# Shaping a minibinder against a Rothia IS3 family transposase

The starting design is a 64-residue minibinder with two helices joined by a loop. Its target is an IS3 family transposase from Rothia, possibly just one domain of that protein.

Target sequence: MDHRPDLVNRRFTADAPNRLWVADFTYVRTAGGFCYTAFITDVFSRKIVGWGVSSTMHTQGMPLMALKQALFEARRSVSGLTQVVHHSDRGSQYVAEDYTRELVQLGVWLSVGSTGDSYDNVLAESVNGAYKTELVRGRFFESVAQLGAATAGWVCWWNR

Starting design: MTELEKLIQESKDTVREYVSLYQKFVADNPEYSEEDKEEIAINLLFQIGIHVLDKIEEYKRRQQ

Backbone model:
Amino acid sequence: MDHRPDLVNRRFTADAPNRLWVADFTYVRTAGGFCYTAFITDVFSRKIVGWGVSSTMHTQGMPLMALKQALFEARRSVSGLTQVVHHSDRGSQYVAEDYTRELVQLGVWLSVGSTGDSYDNVLAESVNGAYKTELVRGRFFESVAQLGAATAGWVCWWNR
Amino acid sequence: MTELEKLIQESKDTVREYVSLYQKFVADNPEYSEEDKEEIAINLLFQIGIHVLDKIEEYKRRQQ
Repeated sequence: MDHRPDLVNRRFTADAPNRLWVADFTYVRTAGGFCYTAFITDVFSRKIVGWGVSSTMHTQGMPLMALKQALFEARRSVSGLTQVVHHSDRGSQYVAEDYTRELVQLGVWLSVGSTGDSYDNVLAESVNGAYKTELVRGRFFESVAQLGAATAGWVCWWNR
Repeated sequence: MTELEKLIQESKDTVREYVSLYQKFVADNPEYSEEDKEEIAINLLFQIGIHVLDKIEEYKRRQQ
């Protein structure tokens, strides 16, 4: 029996930390314009293992720094880092040549919007949704720094 | 003021803003554990790094 009818509803799971990460971003309006928040979330623990806030999506800045943060912490775990899968949707920043080249050079397996991976997005959407309702909704942020500081506090809360 | 001087000043202003925001957080949330405060400080330092890298990248693009 093929899995075509059920692949859209299948859940992505992992049996240990740092085997499967979901990466996504969202945007938040500030007085200076839109800012972007990226989250890298571990599927097993559901913890945010890397994040950043920036007024830009330049590959060498926020997206790559969030990834390097996650890799640094994973490599320091007791068992070390095995091959981790990095999954994202079709966002252009996550399929950009510079980002994908760095990801591969860092030893991370790329996964982008495949049918077999279709509902790890549920976790990413849950993180983005909670971020928007719990931190962002009803607040006015004057700067990327103000948003970044508030996000740091929220991430600390999410991970406890 | 040159482009480089502007970007350096903007970076310093951003760092000062993050320091002030952390100091306010600590003052406003005395019930947070020292471990939580340390984790937040580390994350803010990482956020500062992102902003400095963004400004360096912007400067490089303007020079091309």

The binder's second helix makes most of the contact. It runs from the target's Cys156 and Arg160, across a strand spanning Trp51 to Ser54 and the helix bearing Met65, to the loop at His58. The binder's first helix rests against the target's Ala145 and Ala149.

All structures and outcomes here come from computational prediction, and none has been confirmed by experiment. Each round makes one or more swaps in the incumbent, the best binder so far, and is judged against it.

## Around the target's Met65, Val144 and Ala145

What does Gly49Gln do in the second helix?

Prediction: The modelled interaction gets stronger. Glycine has no lasting contact with the target, whereas glutamine lies against the target's Met65, although the binder's Glu57 lets go of the target's Gln60. The new side chain probably covers more of the greasy methionine, and glutamine also suits a helix better than glycine does. Gln49 is carried forward.

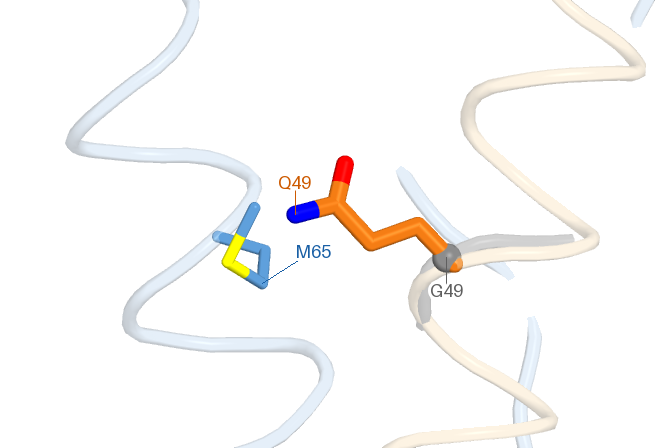
Gly49Gln beside the target's Met65, with the old side chain in gray, the new one in orange and target residues in blue. The close-ups each come from a single predicted structure, whose polar contacts are dashed; the description keeps to bonds found in a majority of the models.

How does Tyr18Gly fare in the first helix?

Prediction: Affinity is expected to fall. The tyrosine rests on the target's Ala145, and glycine leaves nothing to take its place. Small alanines make a low, nonpolar surface that a ring can cover, so losing that cover is a likely cause, perhaps along with a floppier helix. Tyr18 stays.

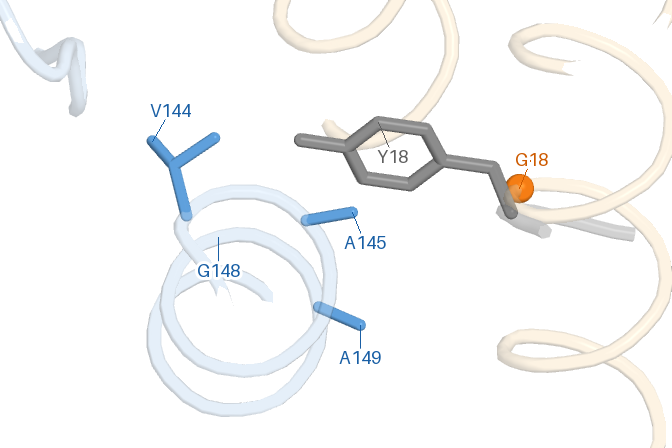
Tyr18Gly with the target's Val144, Ala145, Gly148 and Ala149.

What happens with His51Arg, farther along the second helix?

Prediction: It comes out ahead. In the incumbent, the histidine no longer keeps a steady hold on the target's Val144. Arginine reaches that valine, and the binder's Ile50 also picks up the target's Gly61. No salt bridge appears, so the benefit may come from arginine's length and the hydrocarbon part of its side chain. Arg51 joins the incumbent.

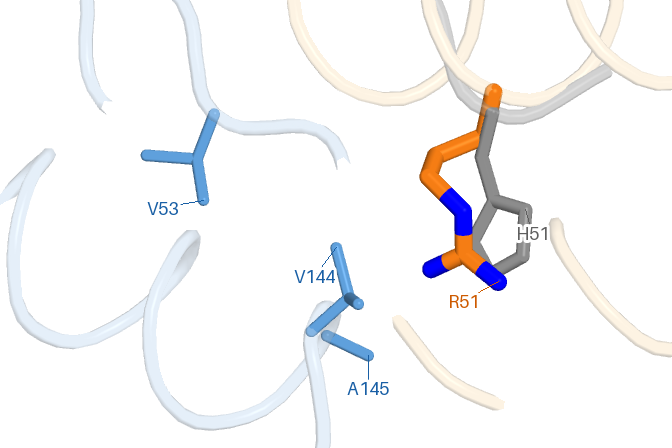
His51Arg with the target's Val53, Val144 and Ala145.

## The start of the second helix and its neighbor

What comes of Glu39Gln, early in the second helix?

Prediction: The result is a predicted gain. Glutamate has no stable partner, while glutamine hydrogen-bonds to the target's Glu73 and Arg76. An amide can both donate and accept hydrogen bonds, which plausibly suits a patch carrying both charges. The binder's Tyr32 and Phe46 also gain contact with the target's Cys156 and Phe72, respectively, while its Ile40 loses the target's Gly153. Gln39 is kept.

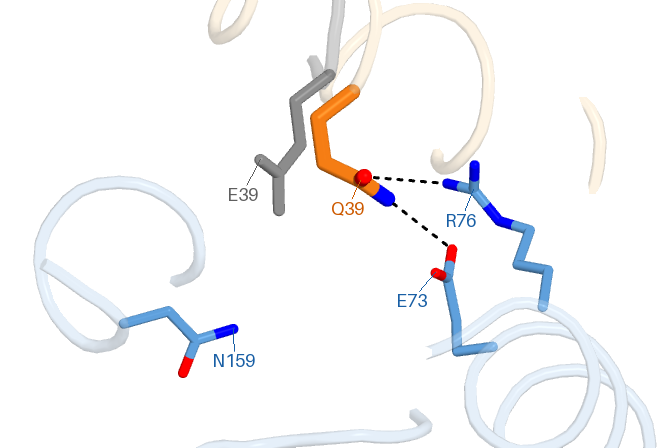
Glu39Gln with the target's Glu73, Arg76 and Asn159.

Does Arg16Lys, in the first helix, make a difference?

Prediction: Predicted affinity is essentially unchanged. Neither side chain engages the target, and the positive charge is preserved. The binder's Gln47 settles against the target's Val53, with no evident benefit. The incumbent stands.

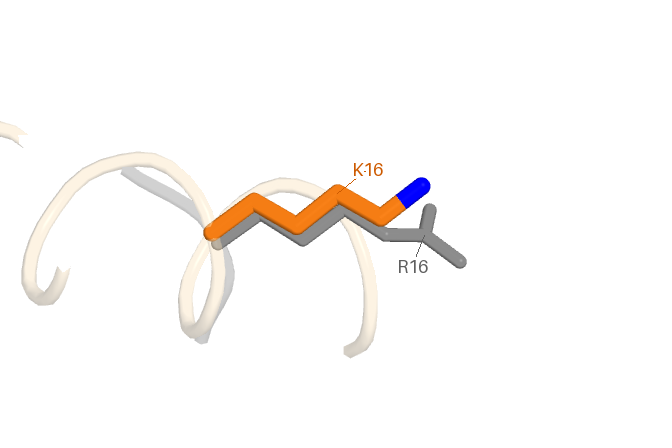
Arg16Lys, with no target residue near enough to draw.

What about Glu17Asp, one position along?

Prediction: The modelled interaction weakens. Glutamate leans on the target's Ala145, and aspartate, with the same charge but one carbon fewer, falls short. The binder's Gln47 also shifts away from the target's Trp51 and Gly52 toward Val53. Reach seems to matter here, and Glu17 is retained.

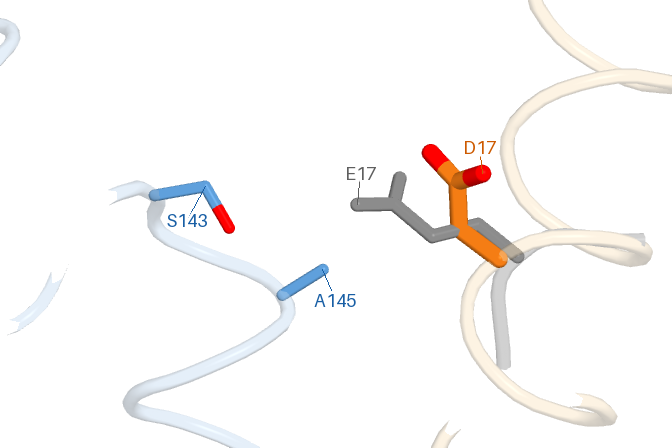
Glu17Asp with the target's Ser143 and Ala145.

## Along the target's Cys156 helix and Trp51 strand

How does Arg16Lys/Phe25Trp/Ile40Val/Asn43Gly compare?

Prediction: This combination scores above the incumbent. Trp25 meets the target's Gly153 as phenylalanine did, and Val40 keeps isoleucine's contacts with the target's Ala152 and Cys156. Gly43 only grazes the target's Trp51 and Gln69, giving up asparagine's packing and hydrogen bond. Meanwhile the binder's Gln39 leaves the target's Glu73 and Arg76 to touch Cys156 and hydrogen-bond to Asn159.

Smaller side chains at binder positions 40 and 43 may let the helix seat differently, but no single swap can be credited. Lys16 remains out of contact and made no difference alone. All four swaps are carried forward.

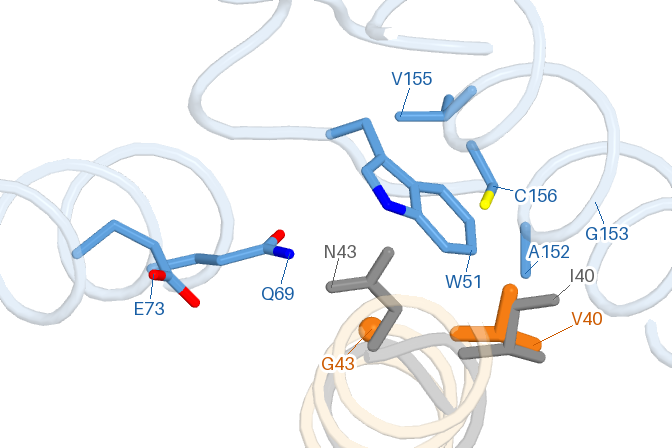
Ile40Val and Asn43Gly with the target's Trp51, Gln69, Glu73, Ala152, Gly153, Val155 and Cys156.

What follows from Glu38Pro/Gln47Arg/Ile50Leu/Glu57Gln, all in the second helix?

Prediction: It falls far behind, and the binder can no longer be placed reliably on the target, so its new contacts are unknown. In the incumbent, Gln47 hydrogen-bonds to the backbone of the target's Val53, and Ile50 nestles among the target's Gly52, Met62 and Met65. Glu57 touches the target's His58, and Glu38 just brushes its Arg76. Proline could disrupt the helix, and arginine or leucine could spoil the central fit, but these explanations cannot be separated. None of the swaps is kept.

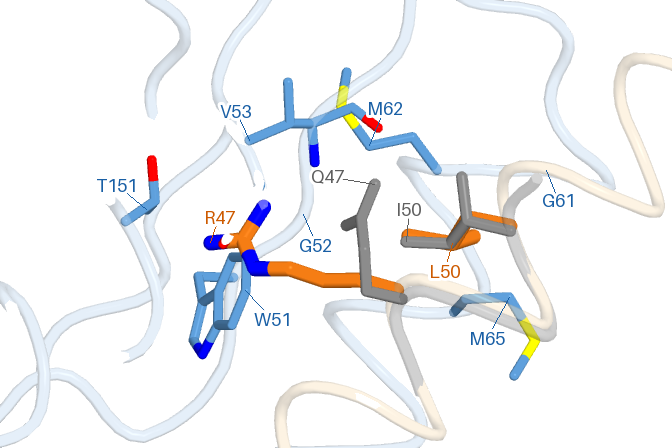
Gln47Arg and Ile50Leu, laid onto the incumbent's pose, with the target's Trp51, Gly52, Val53, Met62 and Met65 among the residues drawn.

Does Glu34Asp, near the beginning of the second helix, matter?

Prediction: It comes out about level. Neither acid makes a lasting contact with the target, so shortening the side chain takes nothing from the interface. Glu34 remains.

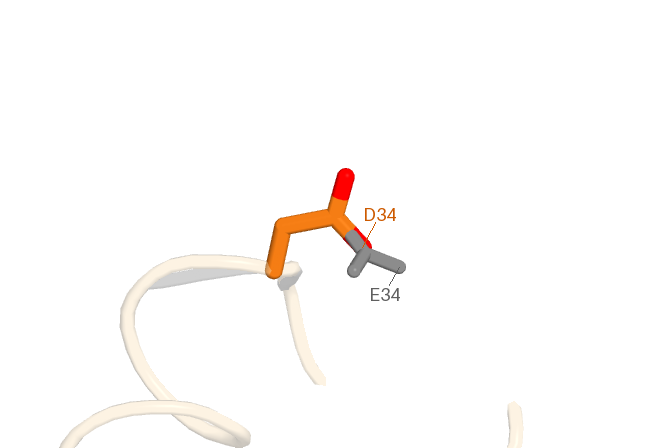
Glu34Asp, with no target residue within drawing range.

What is the effect of Gln39Asn?

Prediction: The modelled interaction holds roughly steady. The shorter amide gives up the target's Cys156 and Asn159 and hydrogen-bonds to its Arg76 instead. The target's Arg160 also changes partners, losing a salt bridge with the binder's Asp36 and gaining a hydrogen bond from the binder's Tyr32. This polar edge appears to accept several arrangements. Gln39 stays.

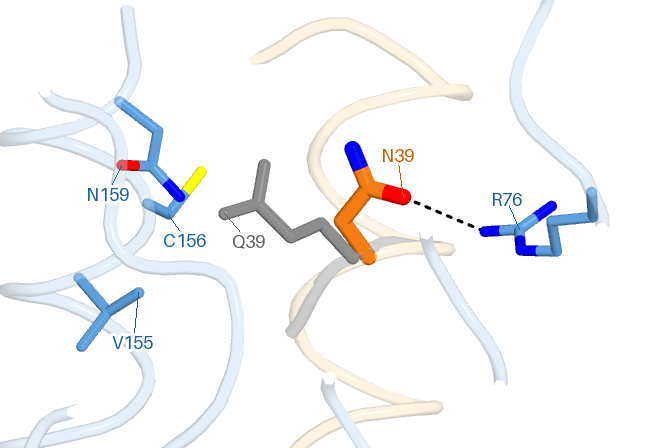
Gln39Asn with the target's Arg76, Val155, Cys156 and Asn159.

## Across the face of both helices

Where does Leu21Ile/Ile42Gly/Leu44Tyr/Gln49Tyr land?

Prediction: It brings a large predicted loss. Ile21 keeps the target's Ala145 but misses Ala149, Gly42 abandons the target's Phe72, and Tyr49 fails to hold the target's Met65, which the binder's Phe46 also loses. Tyr44 gives up the target's Ala152 while reaching Gly148 and hydrogen-bonding to the Ala145 backbone. Scattered losses of nonpolar contact probably outweigh the new interactions, though the share of each swap is unknown. The incumbent is unchanged.

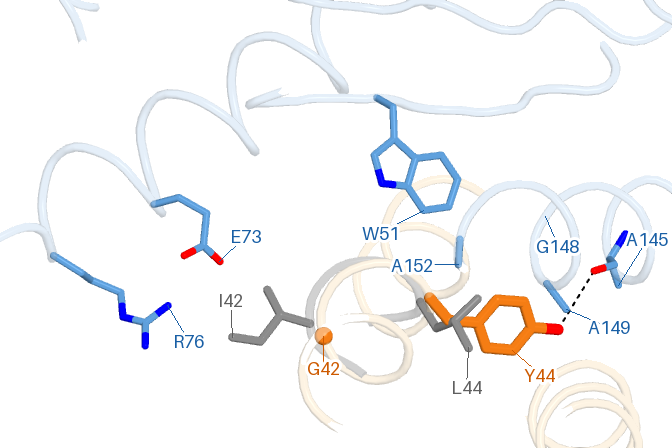
Leu44Tyr and Ile42Gly with the target's Trp51, Glu73, Arg76, Ala145, Gly148, Ala149 and Ala152.

How does Trp25Phe/Glu31Asp/Gln39Glu/Gly43Asn turn out?

Prediction: The variant scores below the incumbent. Three of these swaps restore starting residues. Phe25 only skims the target's Gly153, and Glu39 still touches the target's Cys156 but lacks the hydrogen bond to Asn159. Loop position 31 stays out of contact. Asn43 regains the target's Trp51 and Gln69, yet that does not rescue the set. The result fits the earlier preference for an amide at binder position 39 without isolating it, and the swaps are dropped.

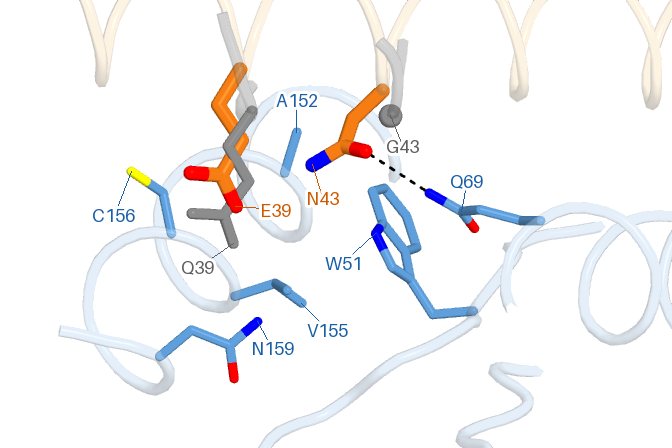
Gln39Glu and Gly43Asn with the target's Trp51, Gln69, Ala152, Val155, Cys156 and Asn159.

What does Glu17Met/Tyr18Trp/Val40Ile/Ile50Val do?

Prediction: Computed affinity falls sharply. Met17 keeps the target's Ala145, and Trp18 spreads from there onto Gly148 and Ala149. However, the binder's Leu21 loses the target's Ala145, and its Leu44 loses Ala149. Ile40 no longer meets the target's Ala152, and the shorter Val50 misses the target's Gly52. The bigger ring may displace its neighbors while valine underfills its site, but neither is tested alone. The incumbent stays.

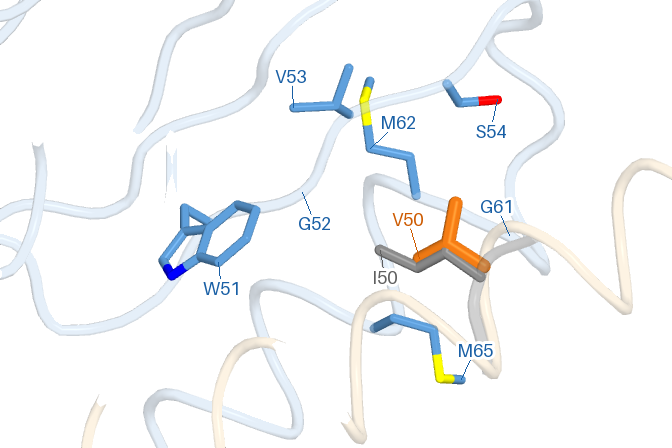
Ile50Val with the target's Trp51, Gly52, Val53, Ser54, Gly61, Met62 and Met65.

What happens with Gln47Tyr alone, in the middle of the second helix?

Prediction: The modelled interaction gets much weaker. Tyrosine preserves glutamine's contacts with the target's Trp51 and Val53, including the backbone hydrogen bond. It even adds contact with the target's Gly148 and a hydrogen bond to the Val144 backbone. Elsewhere, though, the binder's Gln39 loses the target's Cys156 and Asn159, and its Ile50 loses the target's Met62. The rigid ring may wedge the helix out of its seat, so that a richer local fit costs the wider interface. Gln47 is retained.

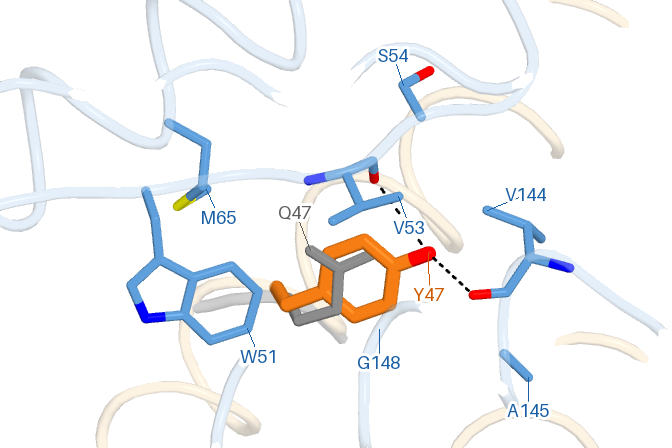
Gln47Tyr with the target's Trp51, Val53, Ser54, Met65, Val144, Ala145 and Gly148.

## The rim beside the target's Met65 and Arg160

What does Gln49Glu change?

Prediction: There is no clear gain or loss. Glutamate lies against the target's Met65 just as glutamine does. The two have nearly the same shape, which suggests that the side chain's stem matters more here than the charge at its tip. Gln49 stays.

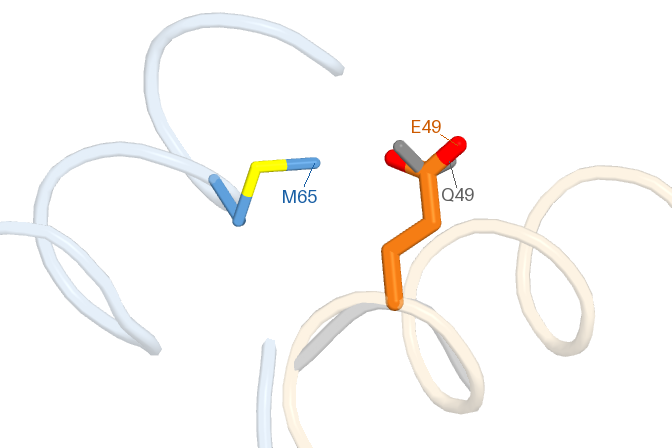
Gln49Glu beside the target's Met65.

How does Tyr32Glu fare in the connecting loop?

Prediction: It scores about the same as the incumbent. Tyrosine rests against the target's Cys156 and Arg160, while glutamate drops the cysteine and forms a salt bridge with the arginine. Charge pairing seems to make up for the lost ring contact without exceeding it. Tyr32 is kept.

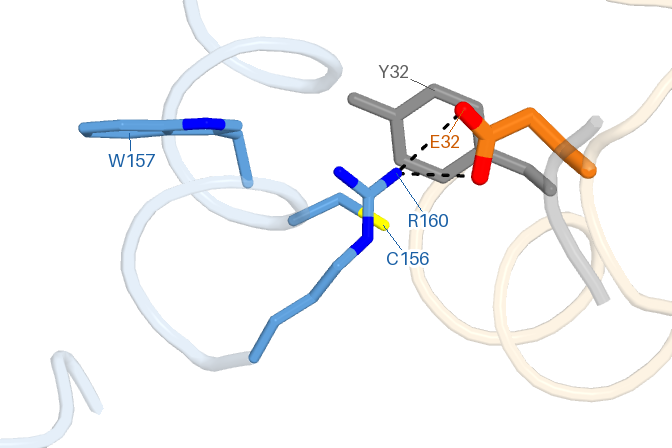
Tyr32Glu with the target's Cys156, Trp157 and Arg160.

## The overall interface

The best design carries Arg16Lys/Phe25Trp/Glu39Gln/Ile40Val/Asn43Gly/Gly49Gln/His51Arg. Its predicted affinity is far above that of the starting design, and its interface is modelled with confidence.

Final design: MTELEKLIQESKDTVKEYVSLYQKWVADNPEYSEEDKEQVAIGLLFQIQIRVLDKIEEYKRRQQ

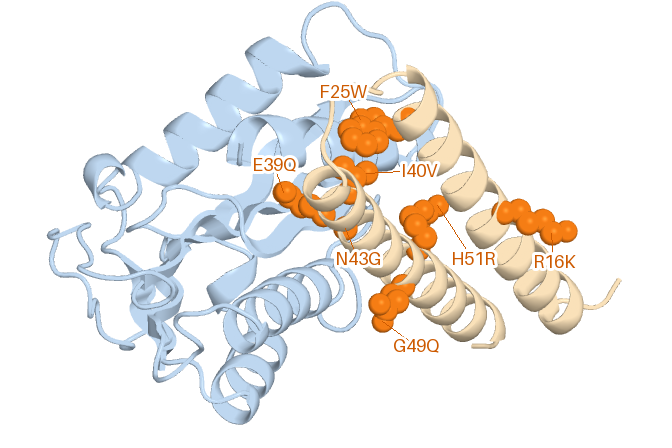
The whole final complex, with the target in pale blue, the binder in pale orange and side chains that differ from the start as orange spheres.

What does this target want from a binder?

The predictions favor a closely seated second helix, with a slender polar Gln47 bonding to the backbone of the target's strand. Around it, the binder's Ile42, Phe46, Ile50 and Leu53 cover the target's Met62, Met65 and Phe72. The binder's Leu21, Val40 and Leu44 cover the alanine-rich target helix, Asp54 bonds to the target's Ser54, Thr56 and His58, and Asp36 pairs with the target's Arg160. These roles rest on modelled contacts rather than single swaps.

Single swaps favor side chains with enough reach: Glu17 and Tyr18 for the target's Ala145, Arg51 for its Val144, and glutamine or glutamate at binder position 49 for its Met65. Binder position 39 does best with a neutral amide. Trp25, Val40 and Gly43 are favored only as a group, while binder positions 16, 32 and 34 tolerate the alternatives tried.

The predictions argue against shortening binder residues 17 or 18 and against tyrosine at 47. They also suggest caution with larger rings at 18, 44 or 49, glycine at 42, replacements for Ile50 and proline in the second helix, though those appear only in combinations. An added contact is worth little in these models if the rest of the binder loses its fit.